# A minibinder against an OsmC family peroxiredoxin

The binder covers a mostly helical surface on an OsmC family peroxiredoxin from Desulfovibrionaceae, where lysines and arginines lie beside hydrophobic side chains. The binder has 65 residues and three helices. All structures and effects on binding described here are computed, and none has been tested experimentally.

Target sequence: MSTIRVEWKGNMVFEGKDSENRSVIMDASTIYGGRHEGVRPMELLLISLAGCTGIEVGHALNKMRIPFTKFHIGVDAVRREEIPQIFTEINVEYVIEGKGVTVKKFLRAFELGAVKYCSVANMLKAASQIRYSFVVNGERCVYPLTDSVAV

Starting design: NEEFEDELDRAMAPYEEMLYLAPDDKEVDDAIQAAAFRDLRAMAQTPEQREIVARWEKEVDDNAQ

In silico complex, binder last:
């Protein structure tokens, strides 16, 4: 069982605390009276997705004994027009560098960590289309990979 | 032999999932990796294929530290 607390701190500001008393400060968008004093909750959701998939994919790479020297994740998302304006499309791009990291090796780690076992991604895909792409040692790919028959 | 490496990737997949799910324990990870490479070595039928498997195994061994 997971227990967290979120406490109003004045204006539109809320402070969330995890089970070990680490905190995150949230604020509303400026349209709803926020004053840029914290992360917007909907963006925190995207940060959580990127973090969860990054940890899970990194775990897979470590267990496969594939070292890497650079690893970062970018996320773009689209909200629908009608209220509630949930995300309908989420685009996640992984950028990784490392001697010995290949597209096929990264793909195996990615499918385990991001597609099959990432809890946040598996929750969000019920409501959003999640699209993945990656750049491996400078080579850009879109998931799923397509086999090219001709050049 | 590119086809052979694709077969190796497919054969490794269940072992990679076992590694992913296994507890954080080097002896367990080493045992799973060893089992994987026993299967991969058994797939190799030519000297070239055996060299490919040996290269893959060396890369894993070198990164076990």
């Amino acid at each position: 069982m997971s227990t967290i607390r979120v406490e109003w701190k004045g204006n539109m500001v809320f402070e969330g605390k995890d089970s070990e008393n680490r905190s995150v400060i949230m604020d509303a968008s400026t349209i709803y009276g926020g004053r840029h004093e914290g992360v917007r909750p909907m963006e925190l959701l995207l940060i959580s997705l990127a973090g969860c998939t990054g940890i899970e994919v990194g775990h897979a790479l470590n267990k496969m004994r594939i070292p890497f020297t650079k690893f970062h994740i970018g996320v773009d998302a689209v909200r629908r027009e009608e209220i509630p304006q949930i995300f309908t499309e989420i685009n996640v791009e992984y950028v990784i560098e490392g001697k010995g990291v290949t597209v096929k090796k990264f793909l195996r780690a990615f499918e385990l960590g991001a597609v099959k076992y990432c809890s946040v991604a598996n929750m969000l895909k019920a409501a959003s289309q999640i699209r993945y792409s990656f750049v491996v040692n400078g080579e850009r790919c879109v998931y799923p990979l397509t086999d090219s028959v001709a050049v | 032999n590119e086809e052979f490496e694709d077969e190796l990737d497919r054969a490794m997949a269940p072992y990679e999932e076992m590694l992913y799910l296994a507890p954080d324990d080097k002896e367990v990870d080493d045992a799973i990796q060893a089992a994987a490479f026993r299967d991969l070595r058994a797939m190799a039928q030519t000297p070239e294929q055996r060299e490919i498997v040996a290269r893959w195994e060396k890369e894993v061994d070198d990164n076990a530290q």

Binder helix 1 meets the target's H59, K63, M64 and the stretch from K104 to Y117. Helix 2 lies against K63 and R65, and helix 3 reaches R65, P67 and K105. Each round applies two binder swaps to the best design so far, so their separate effects are uncertain.

## Round 1: E17R and D30N

In binder helix 1, E17 forms a salt bridge with target K116, hydrogen bonds to Y117 and packs against L112 and Y117. D30, in helix 2, pairs with target R65. Together, E17R and D30N are predicted to be unfavorable for binding.

R17 keeps the L112 contact and the Y117 hydrogen bond but brings positive charge close to K116. N30 only hydrogen bonds to R65. Losing both salt bridges probably explains the drop, and the starting design stays.

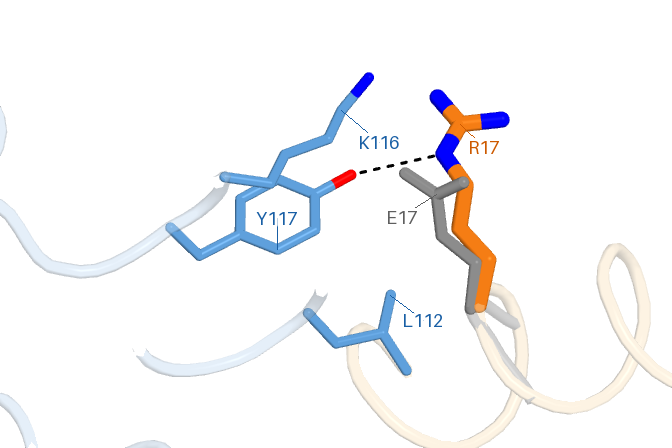
E17R near target L112, K116 and Y117, with the old side chain gray, the new one orange and target residues blue. Throughout, dashed lines are the polar contacts of just the one model drawn; only those that persist from model to model count as bonds in the text.

## Round 2: E16Q and Y20F

E16, in helix 1, rests on target M64 and R108 and forms a salt bridge with the latter. Binder Y20 hydrogen bonds to target E56 and nestles among E56, H59, A60, L112, G113 and Y117. In the model, this variant may well bind more tightly than the starting design.

Q16 keeps the M64 contact and hydrogen bonds to R108. F20 gives up the hydrogen bond to E56 but retains the ring's packing. This largely nonpolar pocket may prefer a ring with no hydroxyl to bury, though Q16 could also contribute. Both swaps are carried forward.

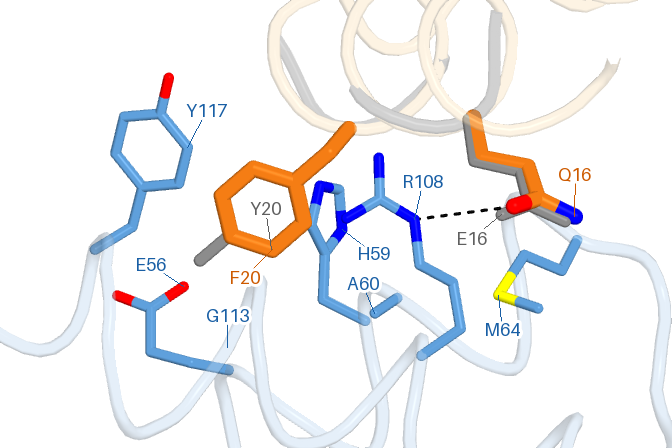
Y20F and E16Q with target E56, H59, A60, M64, R108, G113 and Y117.

## Round 3: L19D and D30Y

L19, in helix 1, leans on target K63 and hydrogen bonds to it through the backbone, while binder D30 pairs with target R65. Swapped into the best design so far, L19D and D30Y sharply impair predicted binding.

D19 keeps both K63 contacts and adds a salt bridge, but Y30 only grazes R65. The new charge pair apparently cannot make up for losing the old one, the leucine's hydrophobic bulk, or both.

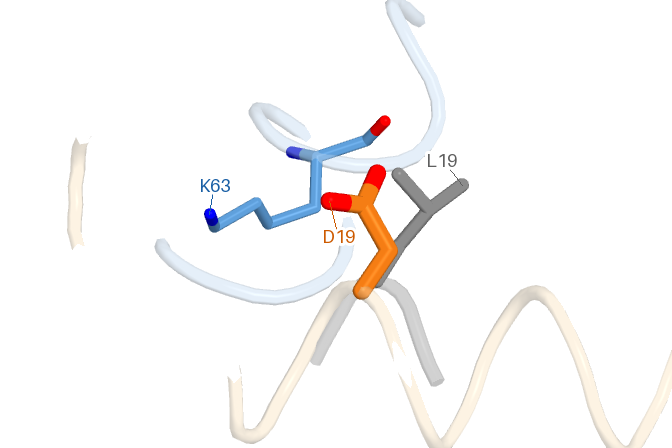
L19D beside target K63.

## Round 4: F20G and D24T

Binder F20 fills the pocket between target H59 and Y117. D24, in the loop after helix 1, only brushes target H59 and K63. With F20G and D24T, predicted binding goes down steeply.

The model finds no reliable placement for the binder. Glycine removes the whole ring and tends to weaken helices, making it a likelier cause than the peripheral loop swap.

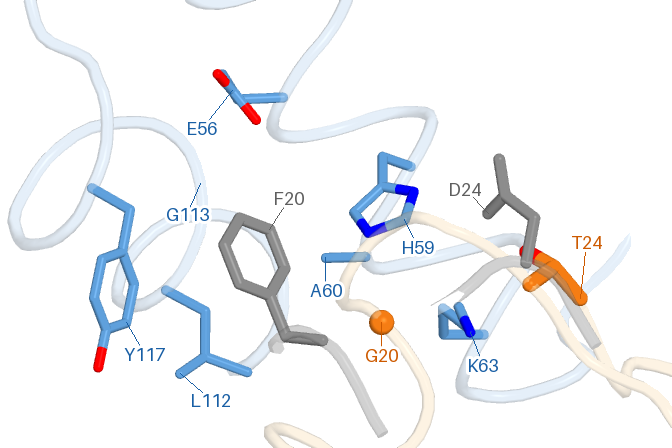
F20G and D24T laid onto the earlier design's pose, near target H59, A60, K63, L112 and Y117.

## Round 5: E17M and L19D

Binder E17 lies against target L112, K116 and Y117, pairing with the lysine and hydrogen bonding to the tyrosine. Binder L19 rests on target K63. The computed verdict on E17M with L19D is greatly reduced binding.

The binder's position is too uncertain to assign contacts. Methionine cannot form a salt bridge with K116, and D19, now in a second weaker variant, may add to the cost.

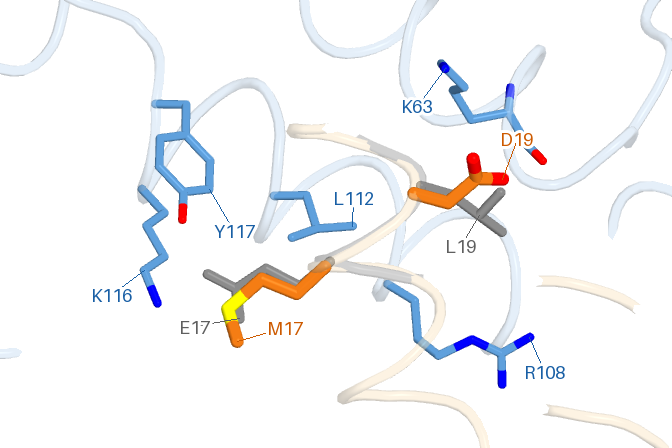
E17M and L19D with target K63, R108, L112, K116 and Y117.

## Round 6: E17A and E59Q

Each swap replaces an acid paired with a target lysine: binder E17 with K116, and binder E59, in helix 3, with K105. The combination is predicted to be strongly unfavorable for binding.

A17 hardly reaches target L112. Q59 hydrogen bonds to the backbone of target R65, while binder N63 loses its own bond to that backbone. Neutral replacements seem to serve these lysines poorly.

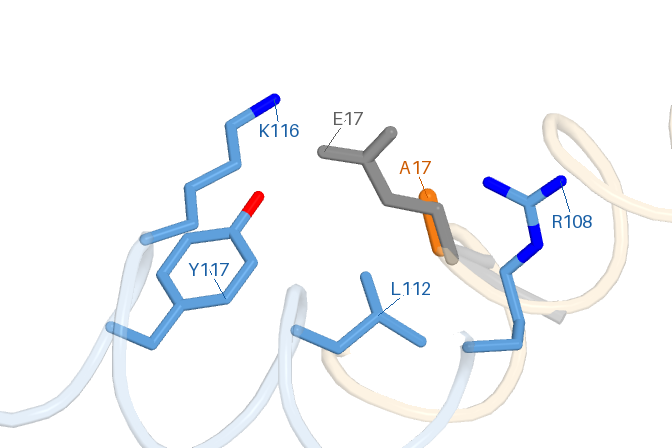
E17A near target R108, L112, K116 and Y117.

## Round 7: A13N and E17Y

A13, in helix 1, hydrogen bonds through its backbone to target R108. One turn along, E17 engages target L112, K116 and Y117. The variant with A13N and E17Y may well bind far less tightly than the best design so far, according to the model.

No dependable binding arrangement emerges. Tyrosine removes the charge facing K116, and asparagine is less suited to a helix than alanine. Either could contribute.

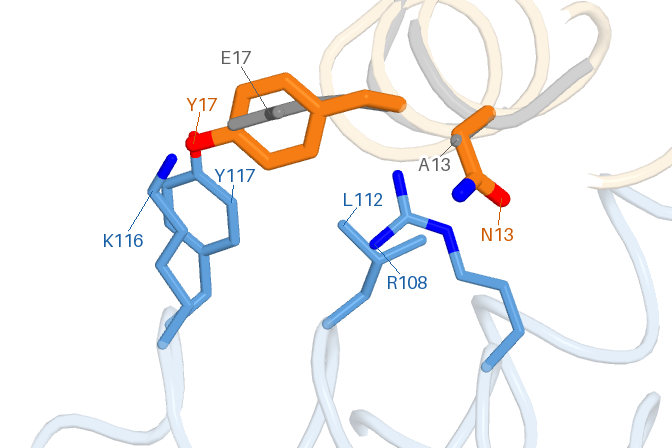
E17Y and A13N laid onto the earlier design's pose, near target R108, L112, K116 and Y117.

## Round 8: E17Y and K26Y

Binder E17 links target K116 and Y117, whereas K26, in helix 2, has only a glancing contact with target R65. Introducing tyrosine at both positions severely impairs modeled binding.

Y17 packs against and hydrogen bonds to target Y117 but loses K116, and Y26 remains marginal. The binder shifts, breaking its D6 salt bridge to K104, its Q16 contact with M64 and its L19 backbone bond to K63. Holding Y117 alone appears insufficient to keep helix 1 in place.

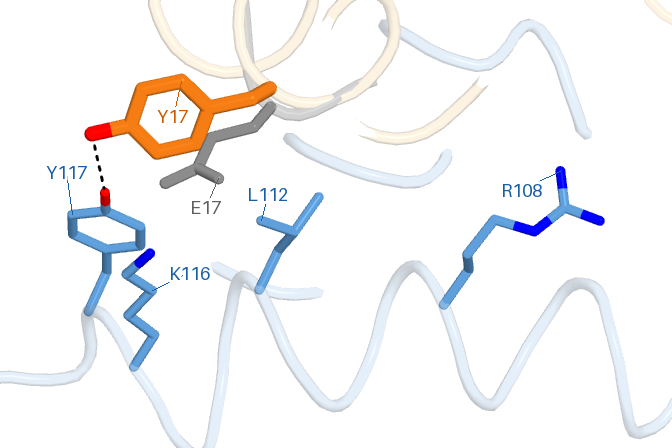
E17Y near target R108, L112, K116 and Y117.

## Round 9: E17M and P23V

Binder E17 makes its salt bridge to target K116 and hydrogen bond to Y117. P23, in the loop after helix 1, has a backbone hydrogen bond to target K63. With E17M and P23V, expected binding falls a long way.

M17 merely lies against K116, while V23 preserves the backbone bond. The visible losses are at position 17, although removing proline could also loosen the loop.

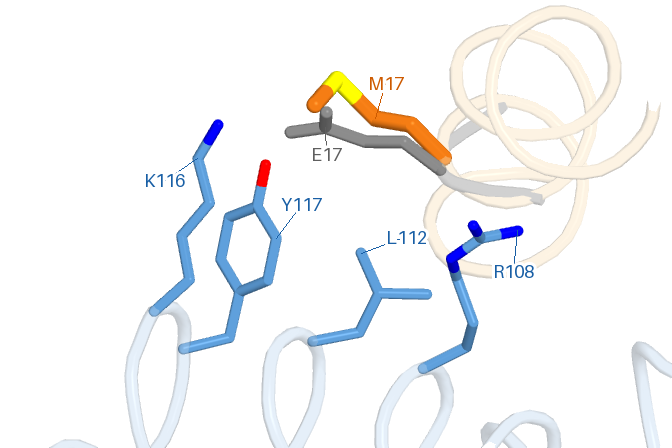
E17M near target R108, L112, K116 and Y117.

## Round 10: Q16H and L21A

In helix 1, Q16 touches target M64 and hydrogen bonds to R108, and L21 packs against target Y117. The predicted verdict on Q16H with L21A is reduced binding.

H16 rests on M64 and R108 without the hydrogen bond. A21 scarcely reaches Y117, and binder E17 also loses its hold on that tyrosine. The leucine may help keep this end of the helix seated.

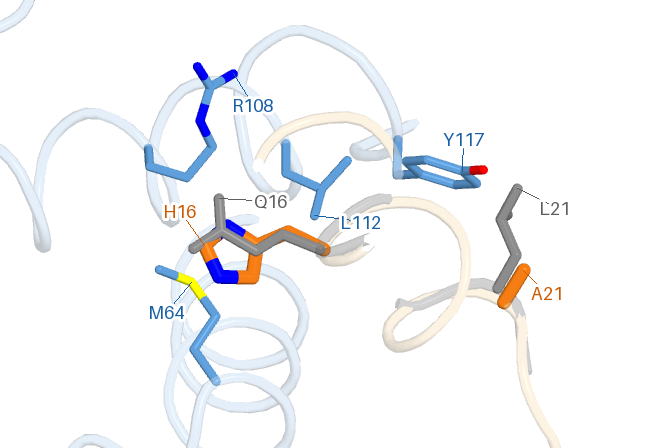
Q16H and L21A with target M64, R108, L112 and Y117.

## Round 11: D6W and L21F

Early in helix 1, D6 forms a salt bridge with target K104. At the far end, L21 contacts target Y117. D6W with L21F is computed to be highly unfavorable for binding.

W6 makes little contact with K104. F21 still packs on Y117, but binder L19 loses its backbone bond to target K63. The missing charge pair is a plausible cause, and the larger ring at 21 may also disturb the fit.

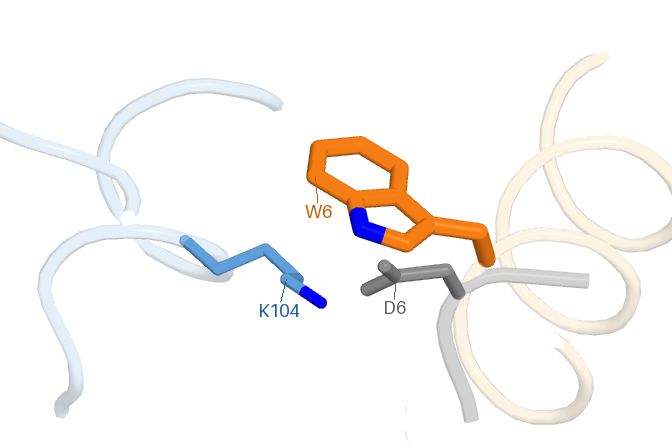
D6W beside target K104.

## Round 12: A13G and L19I

Binder A13 and L19 make backbone hydrogen bonds to target R108 and K63 respectively, and L19 also packs on K63. The model suggests that the A13G and L19I variant may well bind much less tightly than the best design so far.

All these contacts survive, so they do not explain the result. Glycine and the beta-branched isoleucine both favor helices less than the residues they replace, which might destabilize helix 1.

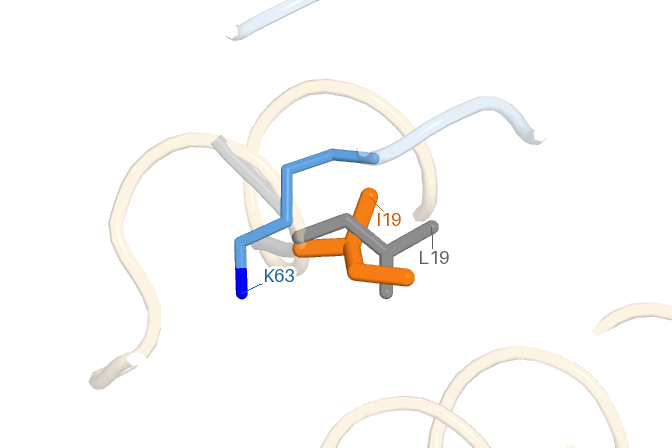
L19I beside target K63.

## Round 13: L21M and A64P

Binder L21 rests on target Y117, and binder A64, just past helix 3, rests on target R65. Placed in the best design so far, L21M and A64P impair predicted binding.

M21 maintains the Y117 contact. P64 largely loses touch with R65, and neighboring binder N63 no longer bonds to the R65 backbone. Proline may distort the end of the helix.

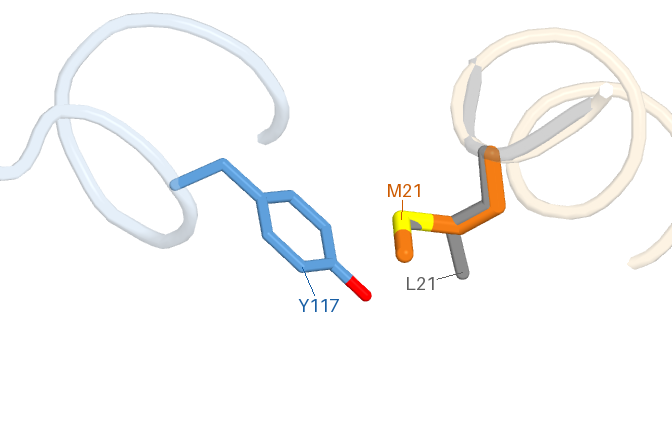
L21M beside target Y117.

## Round 14: F20N and N63E

Binder F20 occupies the pocket lined by target A60, L112 and Y117. Binder N63, in helix 3, contacts target R65 and P67 and hydrogen bonds to the R65 backbone. With F20N and N63E, modeled binding drops sharply.

The binder cannot be placed with confidence. Small, polar asparagine probably fills the pocket poorly, and glutamate's side chain cannot donate a hydrogen bond as that of N63 can.

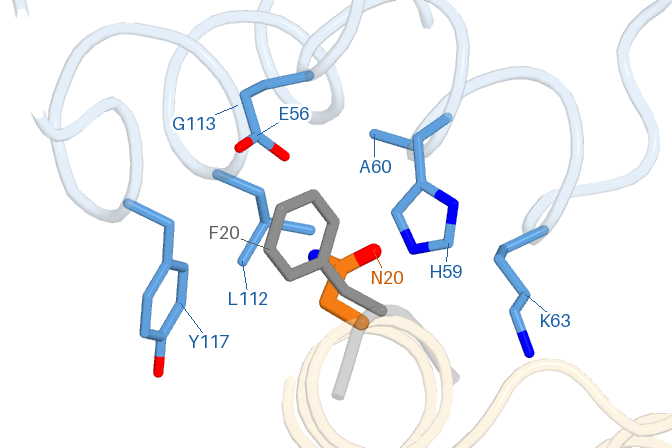
F20N laid onto the earlier design's pose, near target E56, H59, A60, L112, G113 and Y117.

## Round 15: Q33F and W56R

Q33, in helix 2, hydrogen bonds to the backbone of target K63. Binder W56, in helix 3, has no consistent target contact. The computed verdict on Q33F with W56R is improved binding.

F33 trades the hydrogen bond for packing against target M64 and R65, while R56 makes no lasting contact either. Covering methionine and the arginine's nonpolar stem with a ring is the likely benefit, though R56 could act indirectly. The gain comes despite binder K26 now lying near the like charge of R65. Both swaps are carried forward.

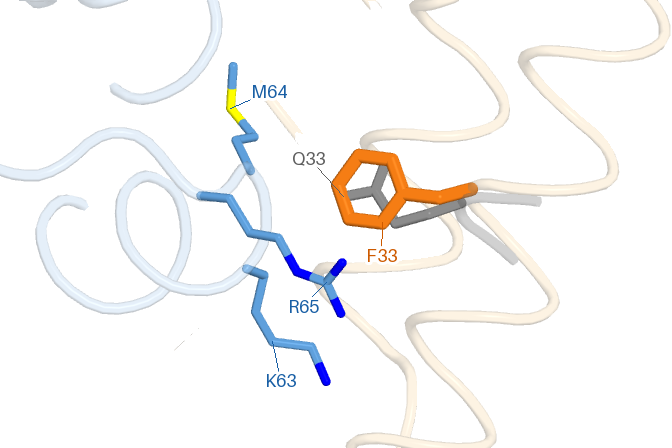
Q33F near target K63, M64 and R65.

## Round 16: L19W and F20W

Binder L19 lies against target K63, and adjacent F20 sits in the pocket between target H59 and Y117. Tryptophan at both positions is predicted to be very unfavorable for binding.

The model gives no trustworthy pose. Two large neighboring rings may crowd the site, so extra hydrophobic bulk is not necessarily useful.

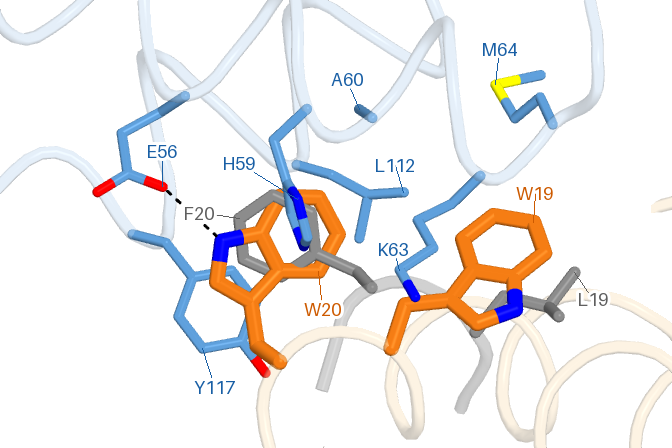
F20W and L19W with target H59, A60, K63, M64, L112 and Y117.

## Round 17: E17K and E59Q

Binder E17 and E59 form salt bridges with target K116 and K105 respectively. In the prediction, the E17K and E59Q variant may well bind far less tightly than the best design so far.

K17 sets a positive charge next to K116 and loses the L112 and Y117 contacts. Q59 only skims K105. Repulsion and the lost charge pairs probably both matter.

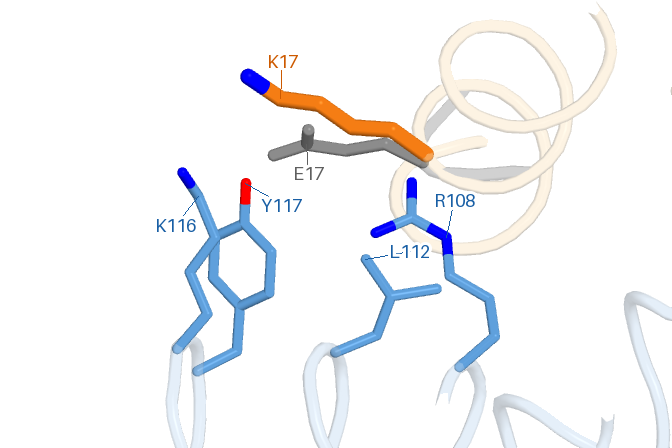
E17K near target R108, L112, K116 and Y117.

## The best design

The best design comes from round 15 and carries E16Q, Y20F, Q33F and W56R. Its interface is confidently modeled, and its predicted binding is far better than the starting design's.

Final design: NEEFEDELDRAMAPYQEMLFLAPDDKEVDDAIFAAAFRDLRAMAQTPEQREIVARREKEVDDNAQ

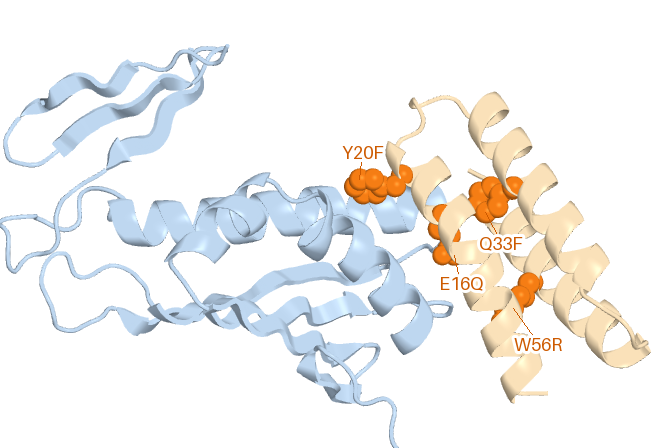
The final complex, with the target pale blue, the binder pale orange and side chains that differ from the start as orange spheres.

## What this target wants from a binder

The predictions favor phenylalanine at binder position 20, among target E56, H59, A60, L112, G113 and Y117, and at position 33, over M64 and R65. They favor leucines at 19 and 21, against target K63 and Y117, and accommodate neutral glutamine at 16, beside R108.

Around this packing, the favored binder supplies acids to the target's positive charges. Glutamate at 17, which reaches both K116 and Y117, has the most support, as every variant replacing it is predicted to bind less well. Binder D6 and D9 face target K104, D29 faces K63, D30 faces R65 and E59 faces K105. Backbone hydrogen bonds from binder L19, A22 and P23 to target K63, and the bond from binder N63 to the R65 backbone, complete the fit.

Because swaps come in pairs, advice on any single position is an inference. The predictions argue against positive charge facing K116, removing the acids at 6, 17, 30 or 59, small residues at 20, paired tryptophans at 19 and 20, and swaps likely to weaken helix 1 or distort the end of helix 3.